# Mutating a minibinder against an isopropylmalate dehydrogenase-like domain

The site posed two chemical problems at once: a strand whose backbone needed hydrogen-bond partners, and neighboring helices whose greasy side chains lay among charged ones. The target was an isopropylmalate dehydrogenase-like domain-containing protein, and the binder was a 69-residue miniprotein.

Target sequence: MSKIKAGPVVDVLGDEMTRIIWDLIKNKLVLPLLDIKLHTYDLGIEYRDKTEDQVTIDCANAIKKYNVAIKCATITPDEKRVEEFKLKKMW

Starting binder: GPRRLRRVATFRFNGKTIEIITRDPDDPSAARILRRLREFERDRKDDVLRELRRIIPDASLEIVLYDER

Modelled complex:
């Protein structure tokens, strides 16, 4: 099946674990099916801290420009506690 | 997350969420993505999941489409 061109899409990278899952989905699903140009922004905690949140502003401006974005969900404090609890139980 | 963005689709992969979002649900790129994802779910999901399971044997994939128009 030939790729169908979609417009530019903002790619919002999250924390390391969600990034690994996104790479699998991106390479196995998104890119083979769509001819899209990704504009990638690293919103992981380390890079946001390194740039004093400038990358977050740049990402928001890109979304205003391109309208469509793909992101791994940012983990809220409550979701982080649930994820940690599940991991501990797996031990 | 941005307060003004609308969800177009969600992938749940082994409990982790990946969202496709847009400022404008009528945007042509969002509409094309929705159409492709409907075709993908119908035609290719099982094959892609089989390939993913070669890397992560317990892989699971759920796709939710948000067509609010």
């Amino acid at each position: 099946m030939s790729k169908i061109k979609a417009g530019p899409v903002v790619d919002v990278l999250g924390d390391e674990m969600t990034r690994i899952i996104w790479d699998l989905i991106k390479n196995k699903l998104v890119l083979p099916l769509l001819d899209i140009k990704l504009h990638t922004y690293d919103l992981g905690i380390e890079y946001r801290d390194k740039t004093e949140d400038q990358v977050t502003i740049d990402c928001a401006n890109a979304i205003k420009k391109y309208n469509v974005a793909i992101k791994c969900a940012t983990i809220t404090p409550d979701e982080k506690r649930v994820e940690e609890f599940k991991l501990k139980k797996m031990w | 997350g941005p307060r003004r963005l609308r969800r177009v689709a969600t992938f749940r992969f082994n409990g982790k969420t990946i969202e496709i979002i847009t400022r404008d649900p009528d945007d042509p790129s969002a509409a094309r993505i929705l159409r492709r994802l409907r075709e993908f779910e119908r035609d290719r999901k099982d094959d892609v999941l089989r390939e993913l399971r070669r890397i992560i044997p317990d892989a699971s994939l759920e796709i939710v489409l948000y067509d609010e128009r």

All structures and binding effects were computed rather than measured, and may be mistaken.

Initially, the binder's second strand paired with target Ala69, Lys71 and Ala73, while its first strand and helix covered target Ile21, Leu24, Ile25, Leu29 and Leu34. Each round was compared with the reference, the best design so far. Residues belong to the binder unless labeled as the target's.

## Round 1: Glu19Leu + Ile20Leu + Ala30Gly

In our computational screen, Glu19Leu + Ile20Leu + Ala30Gly was predicted to weaken binding. On the second strand, Glu19 had formed a salt bridge with target Lys71, and Ile20 had touched target Ile70. The variant could not be placed reliably, so lost charge pairing and a helix loosened by glycine were only possibilities. The starting design stayed.

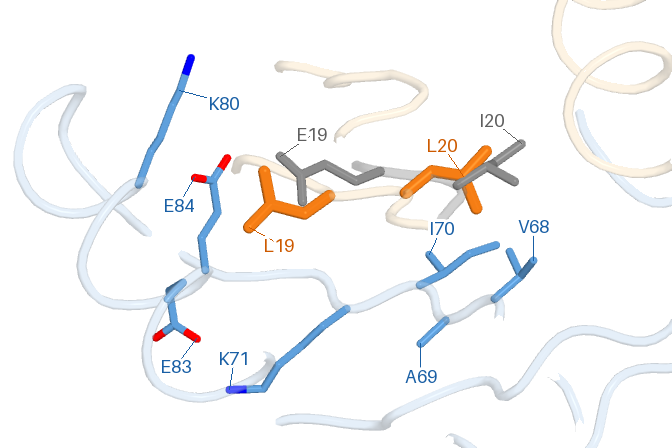
Glu19Leu and Ile20Leu near target Ile70 and Lys71, with old side chains gray, new ones orange and target residues blue. Throughout, dashed lines are the polar contacts of just the one model drawn; some don't hold up in repeat predictions, and the text doesn't count them.

## Round 2: Ile21Gln + Arg23Lys + Glu51Arg

The Ile21Gln + Arg23Lys + Glu51Arg variant was dropped, with weaker predicted binding. Ile21 had rested against target Ala69 and Lys71, while loop residue Arg23 hydrogen-bonded to target Lys64 and Asn67. Lysine may not reproduce arginine's network, but no dependable complex emerged to check this.

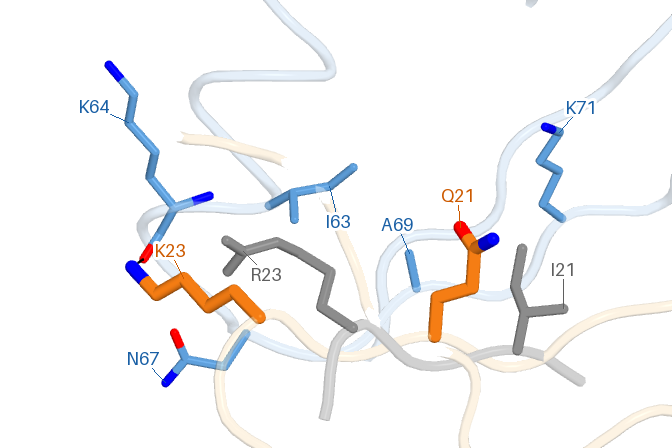
Arg23Lys and Ile21Gln beside target Lys64, Asn67, Ala69 and Lys71.

## Round 3: Arg36Val + Val48Leu

The computed verdict on Arg36Val + Val48Leu was improved binding. In the helix, Val36 gave up arginine's hydrogen bond to the backbone of target Leu33 and packed against that residue, retaining target Ile4 and Leu34. The longer Leu48 reached target Lys28. Better nonpolar packing plausibly helped, and both mutations entered the reference.

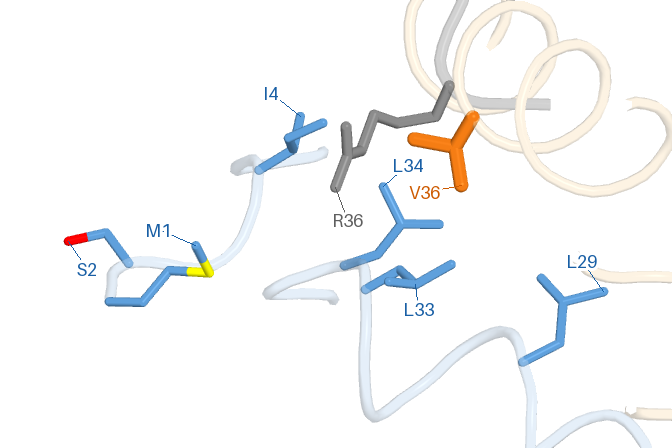
Arg36Val among target Ile4, Leu33 and Leu34.

## Round 4: Phe13His + Glu19Ser + Leu52Arg

Phe13His + Glu19Ser + Leu52Arg was flagged for a large predicted affinity loss and discarded. Phe13 had covered target Ile21, Glu19 had paired with target Lys71, and Leu52 had met target Leu24. Polar replacements probably suited the two greasy contacts poorly, although the variant's placement was too uncertain to tell.

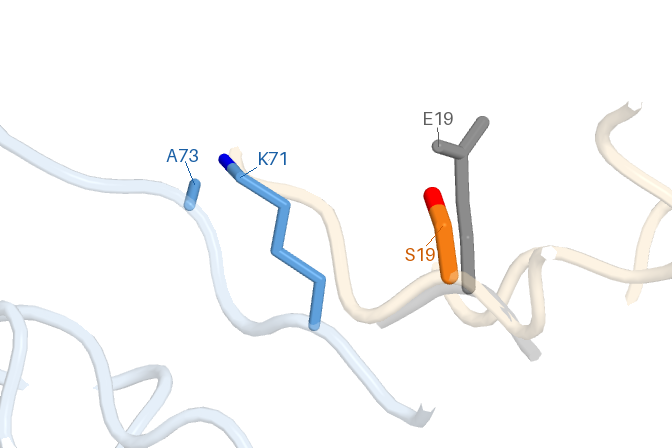
Glu19Ser beside target Lys71 and Ala73.

## Round 5: Ser29Thr

Ser29Thr was modeled next and appeared to enhance binding. This helix position kept its hydrogen bond to the backbone of target Gly7, while trading contact with target Ala6 for target Val68. Threonine retains the hydroxyl and adds a methyl group, which likely suited the valine. It was carried forward.

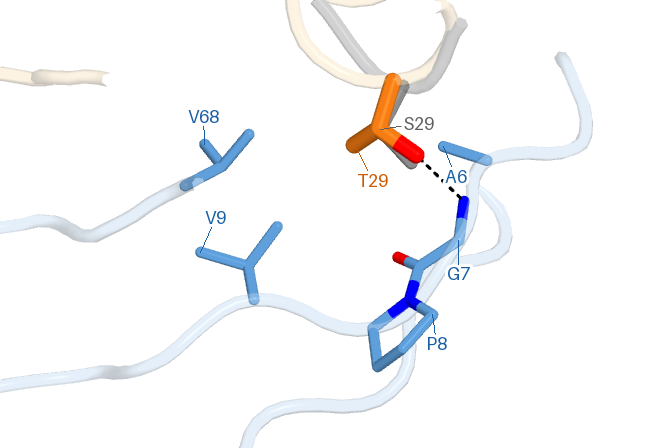
Ser29Thr near target Ala6, Gly7 and Val68.

## Round 6: Ile21Val + Arg32Tyr + Glu51Arg

Ile21Val + Arg32Tyr + Glu51Arg was predicted to weaken binding, and the reference stood. Val21 preserved the strand contacts, Tyr32 added target Ala6 and Leu34, and Arg51 found no stable partner. Elsewhere, Val36, Phe40 and Leu48 lost target Ile4, Leu33 and Lys28, respectively, perhaps outweighing the tyrosine's new packing.

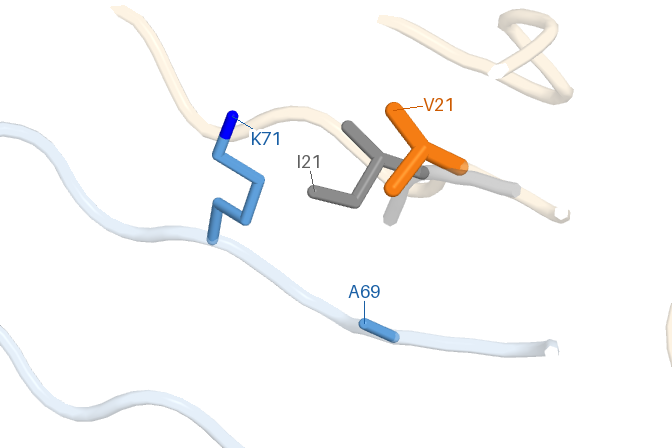
Ile21Val against target Ala69 and Lys71.

## Round 7: Thr10Ala + Lys16Arg + Ile21Leu

The Thr10Ala + Lys16Arg + Ile21Leu variant was a keeper, predicted to bind better. Position 10 remained off the interface. Arg16 kept target Met17 but lost target Thr18, and Leu21 kept its backbone bond to target Ala69 while packing only against target Lys71. These contacts did not explain the gain.

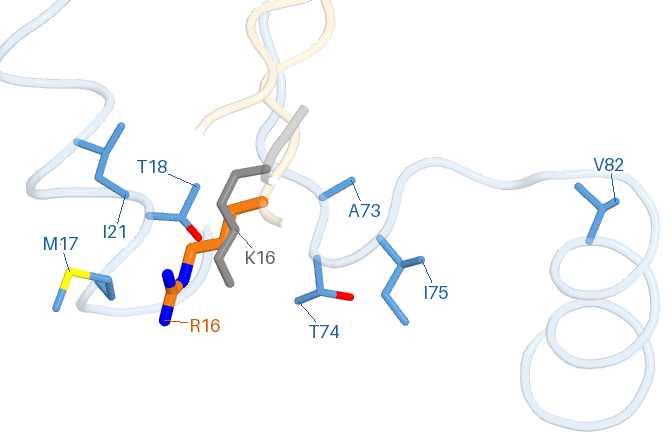
Lys16Arg near target Met17 and Thr18.

## Round 8: Phe11Tyr + Arg16Lys + Glu19Met

The computed verdict on Phe11Tyr + Arg16Lys + Glu19Met was sharply reduced binding, so none was kept. Lys16 regained target Thr18 and Met19 preserved backbone pairing, but Ile18 lost target Thr18 and Phe40 lost target Leu33. On the first strand, Tyr11 still faced target Ile25 and Leu29, where burying a hydroxyl may have been costly.

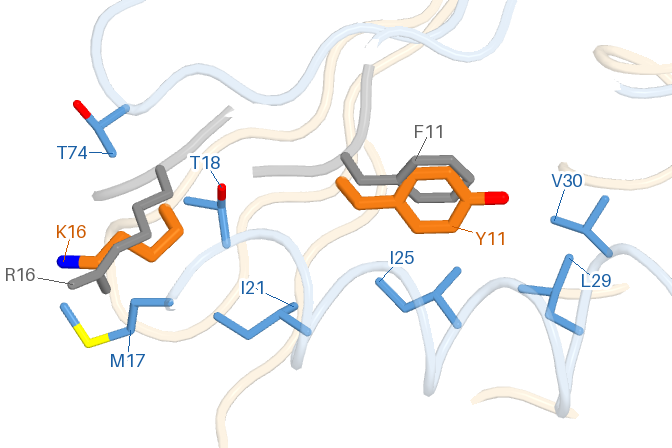
Arg16Lys and Phe11Tyr with target Met17, Thr18, Ile25 and Leu29.

## Round 9: Arg16Lys + Ile33Leu + Glu51Arg

Arg16Lys + Ile33Leu + Glu51Arg drew a flag for a large predicted affinity loss and was set aside. Lys16 shifted from target Met17 to target Thr18 and Ile75, and Leu33 settled against target Leu34. Arg51 replaced a salt bridge to target Lys28 with two neighboring positive charges, a plausible penalty that was not tested alone.

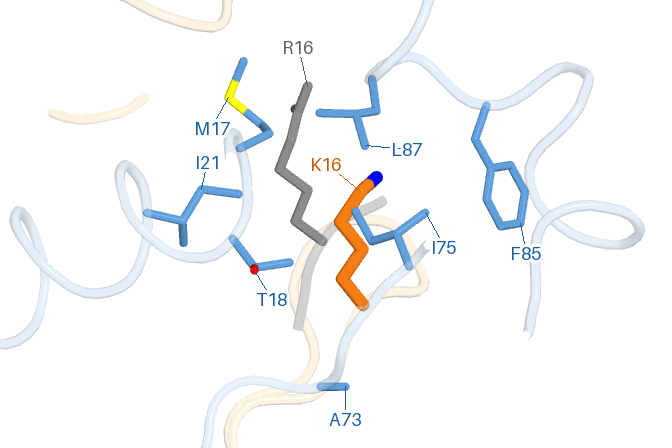
Arg16Lys near target Met17, Thr18 and Ile75.

## Round 10: Ala10Glu + Ile20Val + Lys45Arg

When modeled, Ala10Glu + Ile20Val + Lys45Arg appeared to leave binding about the same. Positions 10 and 45 had no lasting target contacts, and the smaller Val20 still reached target Ile70. The reference was retained.

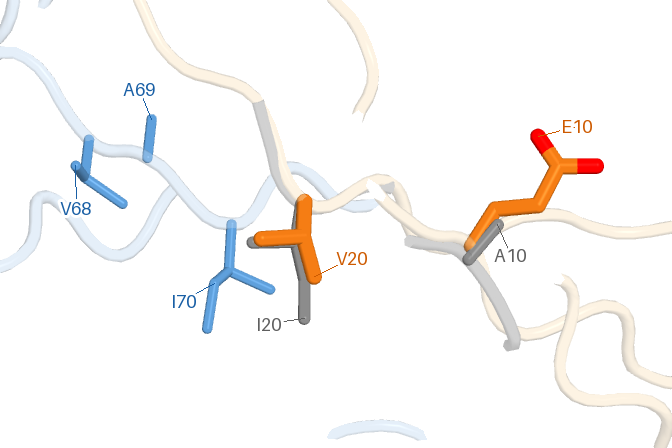
Ile20Val and Ala10Glu with target Val68, Ala69 and Ile70.

## Round 11: Phe11Tyr + Arg12Tyr + Arg35Lys

Our screen predicted that Phe11Tyr + Arg12Tyr + Arg35Lys would greatly weaken binding, and it was dropped. Position 12 stayed off the target, position 35 only grazed target Ile4, and Glu51 lost its salt bridge to target Lys28. Tyr11 again lay against target Ile25 and Leu29, strengthening suspicion of its hydroxyl without isolating it.

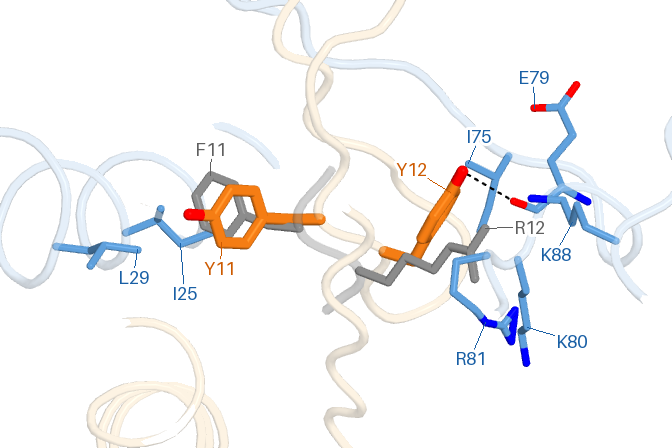
Phe11Tyr and Arg12Tyr with target Ile25, Leu29 and Ile75.

## Round 12: Leu37Ile + Asp47Glu + Leu52Ile

The Leu37Ile + Asp47Glu + Leu52Ile variant became the reference, with better predicted binding. Glu47, one methylene longer than aspartate, formed a salt bridge with target Lys28 as Glu51 lost its own. Ile52 switched from target Leu24 to target Ile21, while Ile37 largely withdrew from target Leu29. Leu48 also gained target Ile25, so the benefit may have reflected broader repacking of the helix.

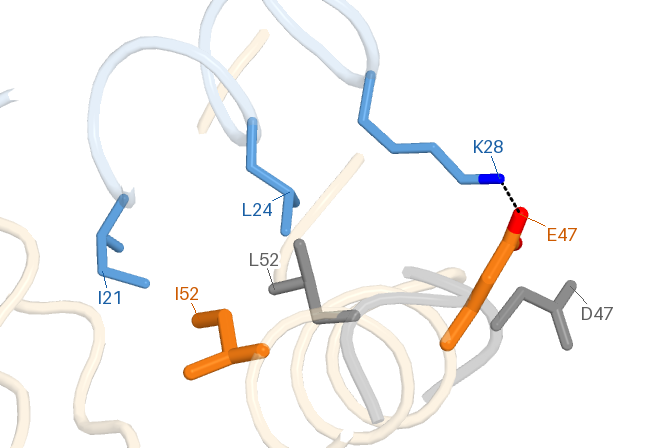
Leu52Ile and Asp47Glu beside target Ile21, Leu24 and Lys28.

## Round 13: Glu39Gln + Ser60Thr + Arg69Gln

The computed verdict on Glu39Gln + Ser60Thr + Arg69Gln was essentially unchanged binding. None of these helix and loop positions engaged the target steadily, before or after. Although Glu51 recovered its salt bridge to target Lys28, the reference stayed.

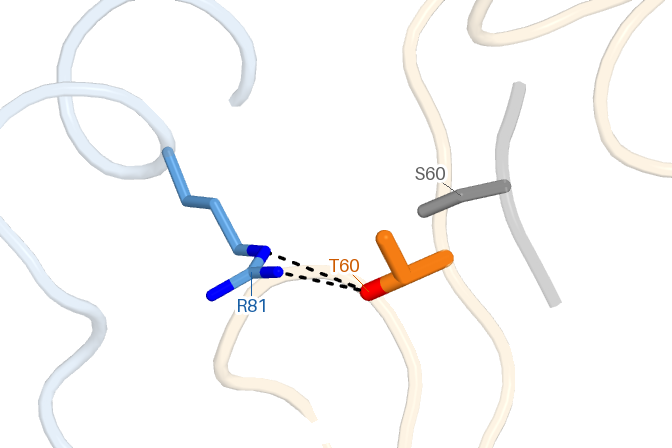
Ser60Thr with target Arg81.

## Round 14: Thr17Ser + Ile20Val + Glu51Asp

Thr17Ser + Ile20Val + Glu51Asp was flagged for a predicted affinity gain and adopted. Ser17 kept the backbone bond to target Ala73, and Val20 kept target Ile70. Asp51 left target Leu24 to form a salt bridge with target Lys28. A second carboxylate at that lysine offered a reasonable explanation, though the strand mutations could have contributed.

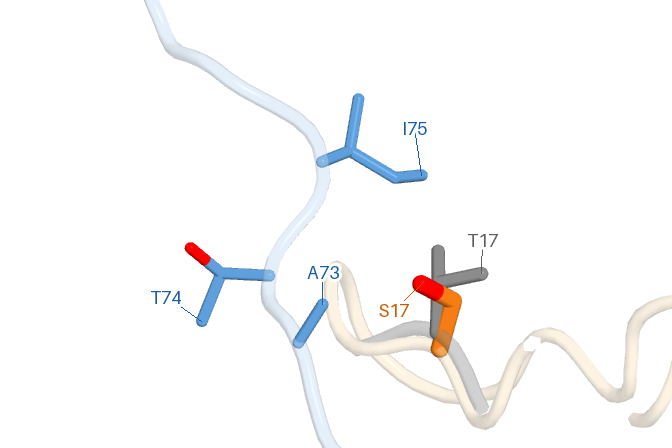
Thr17Ser beside target Ala73, Thr74 and Ile75.

## Round 15: Phe13Leu + Arg23Asp + Arg32Pro

In the model, Phe13Leu + Arg23Asp + Arg32Pro appeared to impair binding, and it was not kept. Leu13 lost target Thr18. Asp23 surrendered arginine's contacts with target Ile63 and Lys64 and scarcely reached target Asn67. Pro32 gained target Ala6 but lost a hydrogen bond to the backbone of target Lys5, and may also have strained the helix.

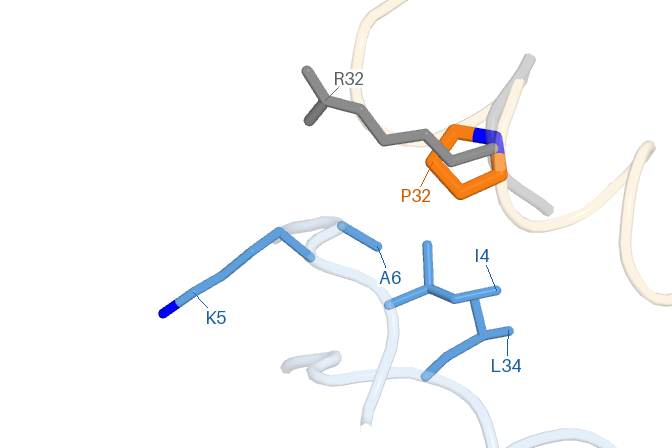
Arg32Pro near target Ile4, Lys5 and Ala6.

## Round 16: Val36Ala + Glu47Asp

Val36Ala + Glu47Asp was predicted to weaken binding, leaving the reference in place. Ala36 no longer reached target Ile4, and Asp47 lost the salt bridge to target Lys28. Both side chains seemed too short, though their effects were not separated.

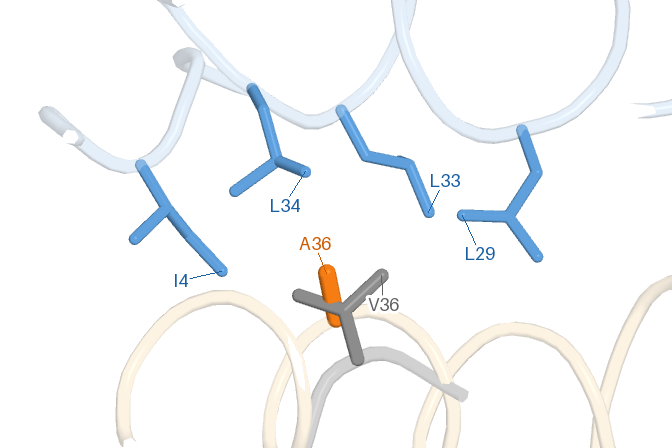
Val36Ala among target Ile4, Leu33 and Leu34.

## The resulting design

The best design came from round 14 and was predicted to bind far better than the start. It carried Thr10Ala + Lys16Arg + Thr17Ser + Ile20Val + Ile21Leu + Ser29Thr + Arg36Val + Leu37Ile + Asp47Glu + Val48Leu + Glu51Asp + Leu52Ile.

Final binder: GPRRLRRVAAFRFNGRSIEVLTRDPDDPTAARILRVIREFERDRKDELLRDIRRIIPDASLEIVLYDER

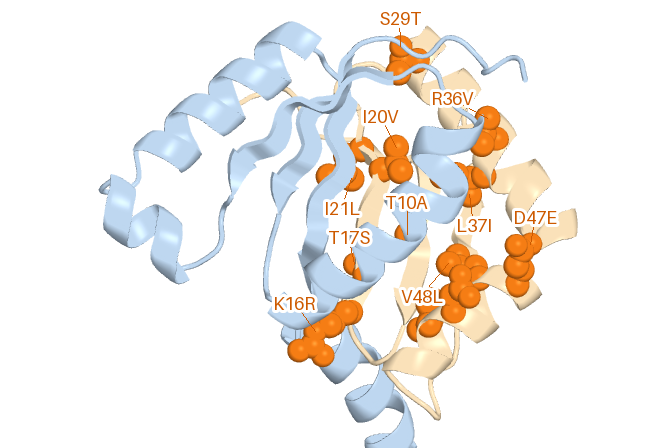
The final complex, with the target pale blue, the binder pale orange and side chains that differ from the start as orange spheres.

## What this target wants

The predictions favored a strand whose positions 17, 19 and 21 paired with the backbone of target Ala73, Lys71 and Ala69. It was flanked by Arg16, near target Asp15 and Met17, and Arg23, at target Lys64 and Asn67.

They also favored nonpolar cover for the target's helices: Phe11 and Phe13 on the first strand, Val36 at target Leu33 and Leu34, and Leu48 and Ile52 at target Ile25 and Ile21. Acidic Glu47 and Asp51 suited target Lys28. Thr29, beside target Val68, was the only gain tested alone.

Variants with tyrosine at 11, arginine at 51, a return to lysine at 16, shortened side chains at 36 and 47, or replacements for Phe13, Glu19 or Arg23 were all predicted to bind worse. These look worth avoiding, although each was tested only alongside other mutations.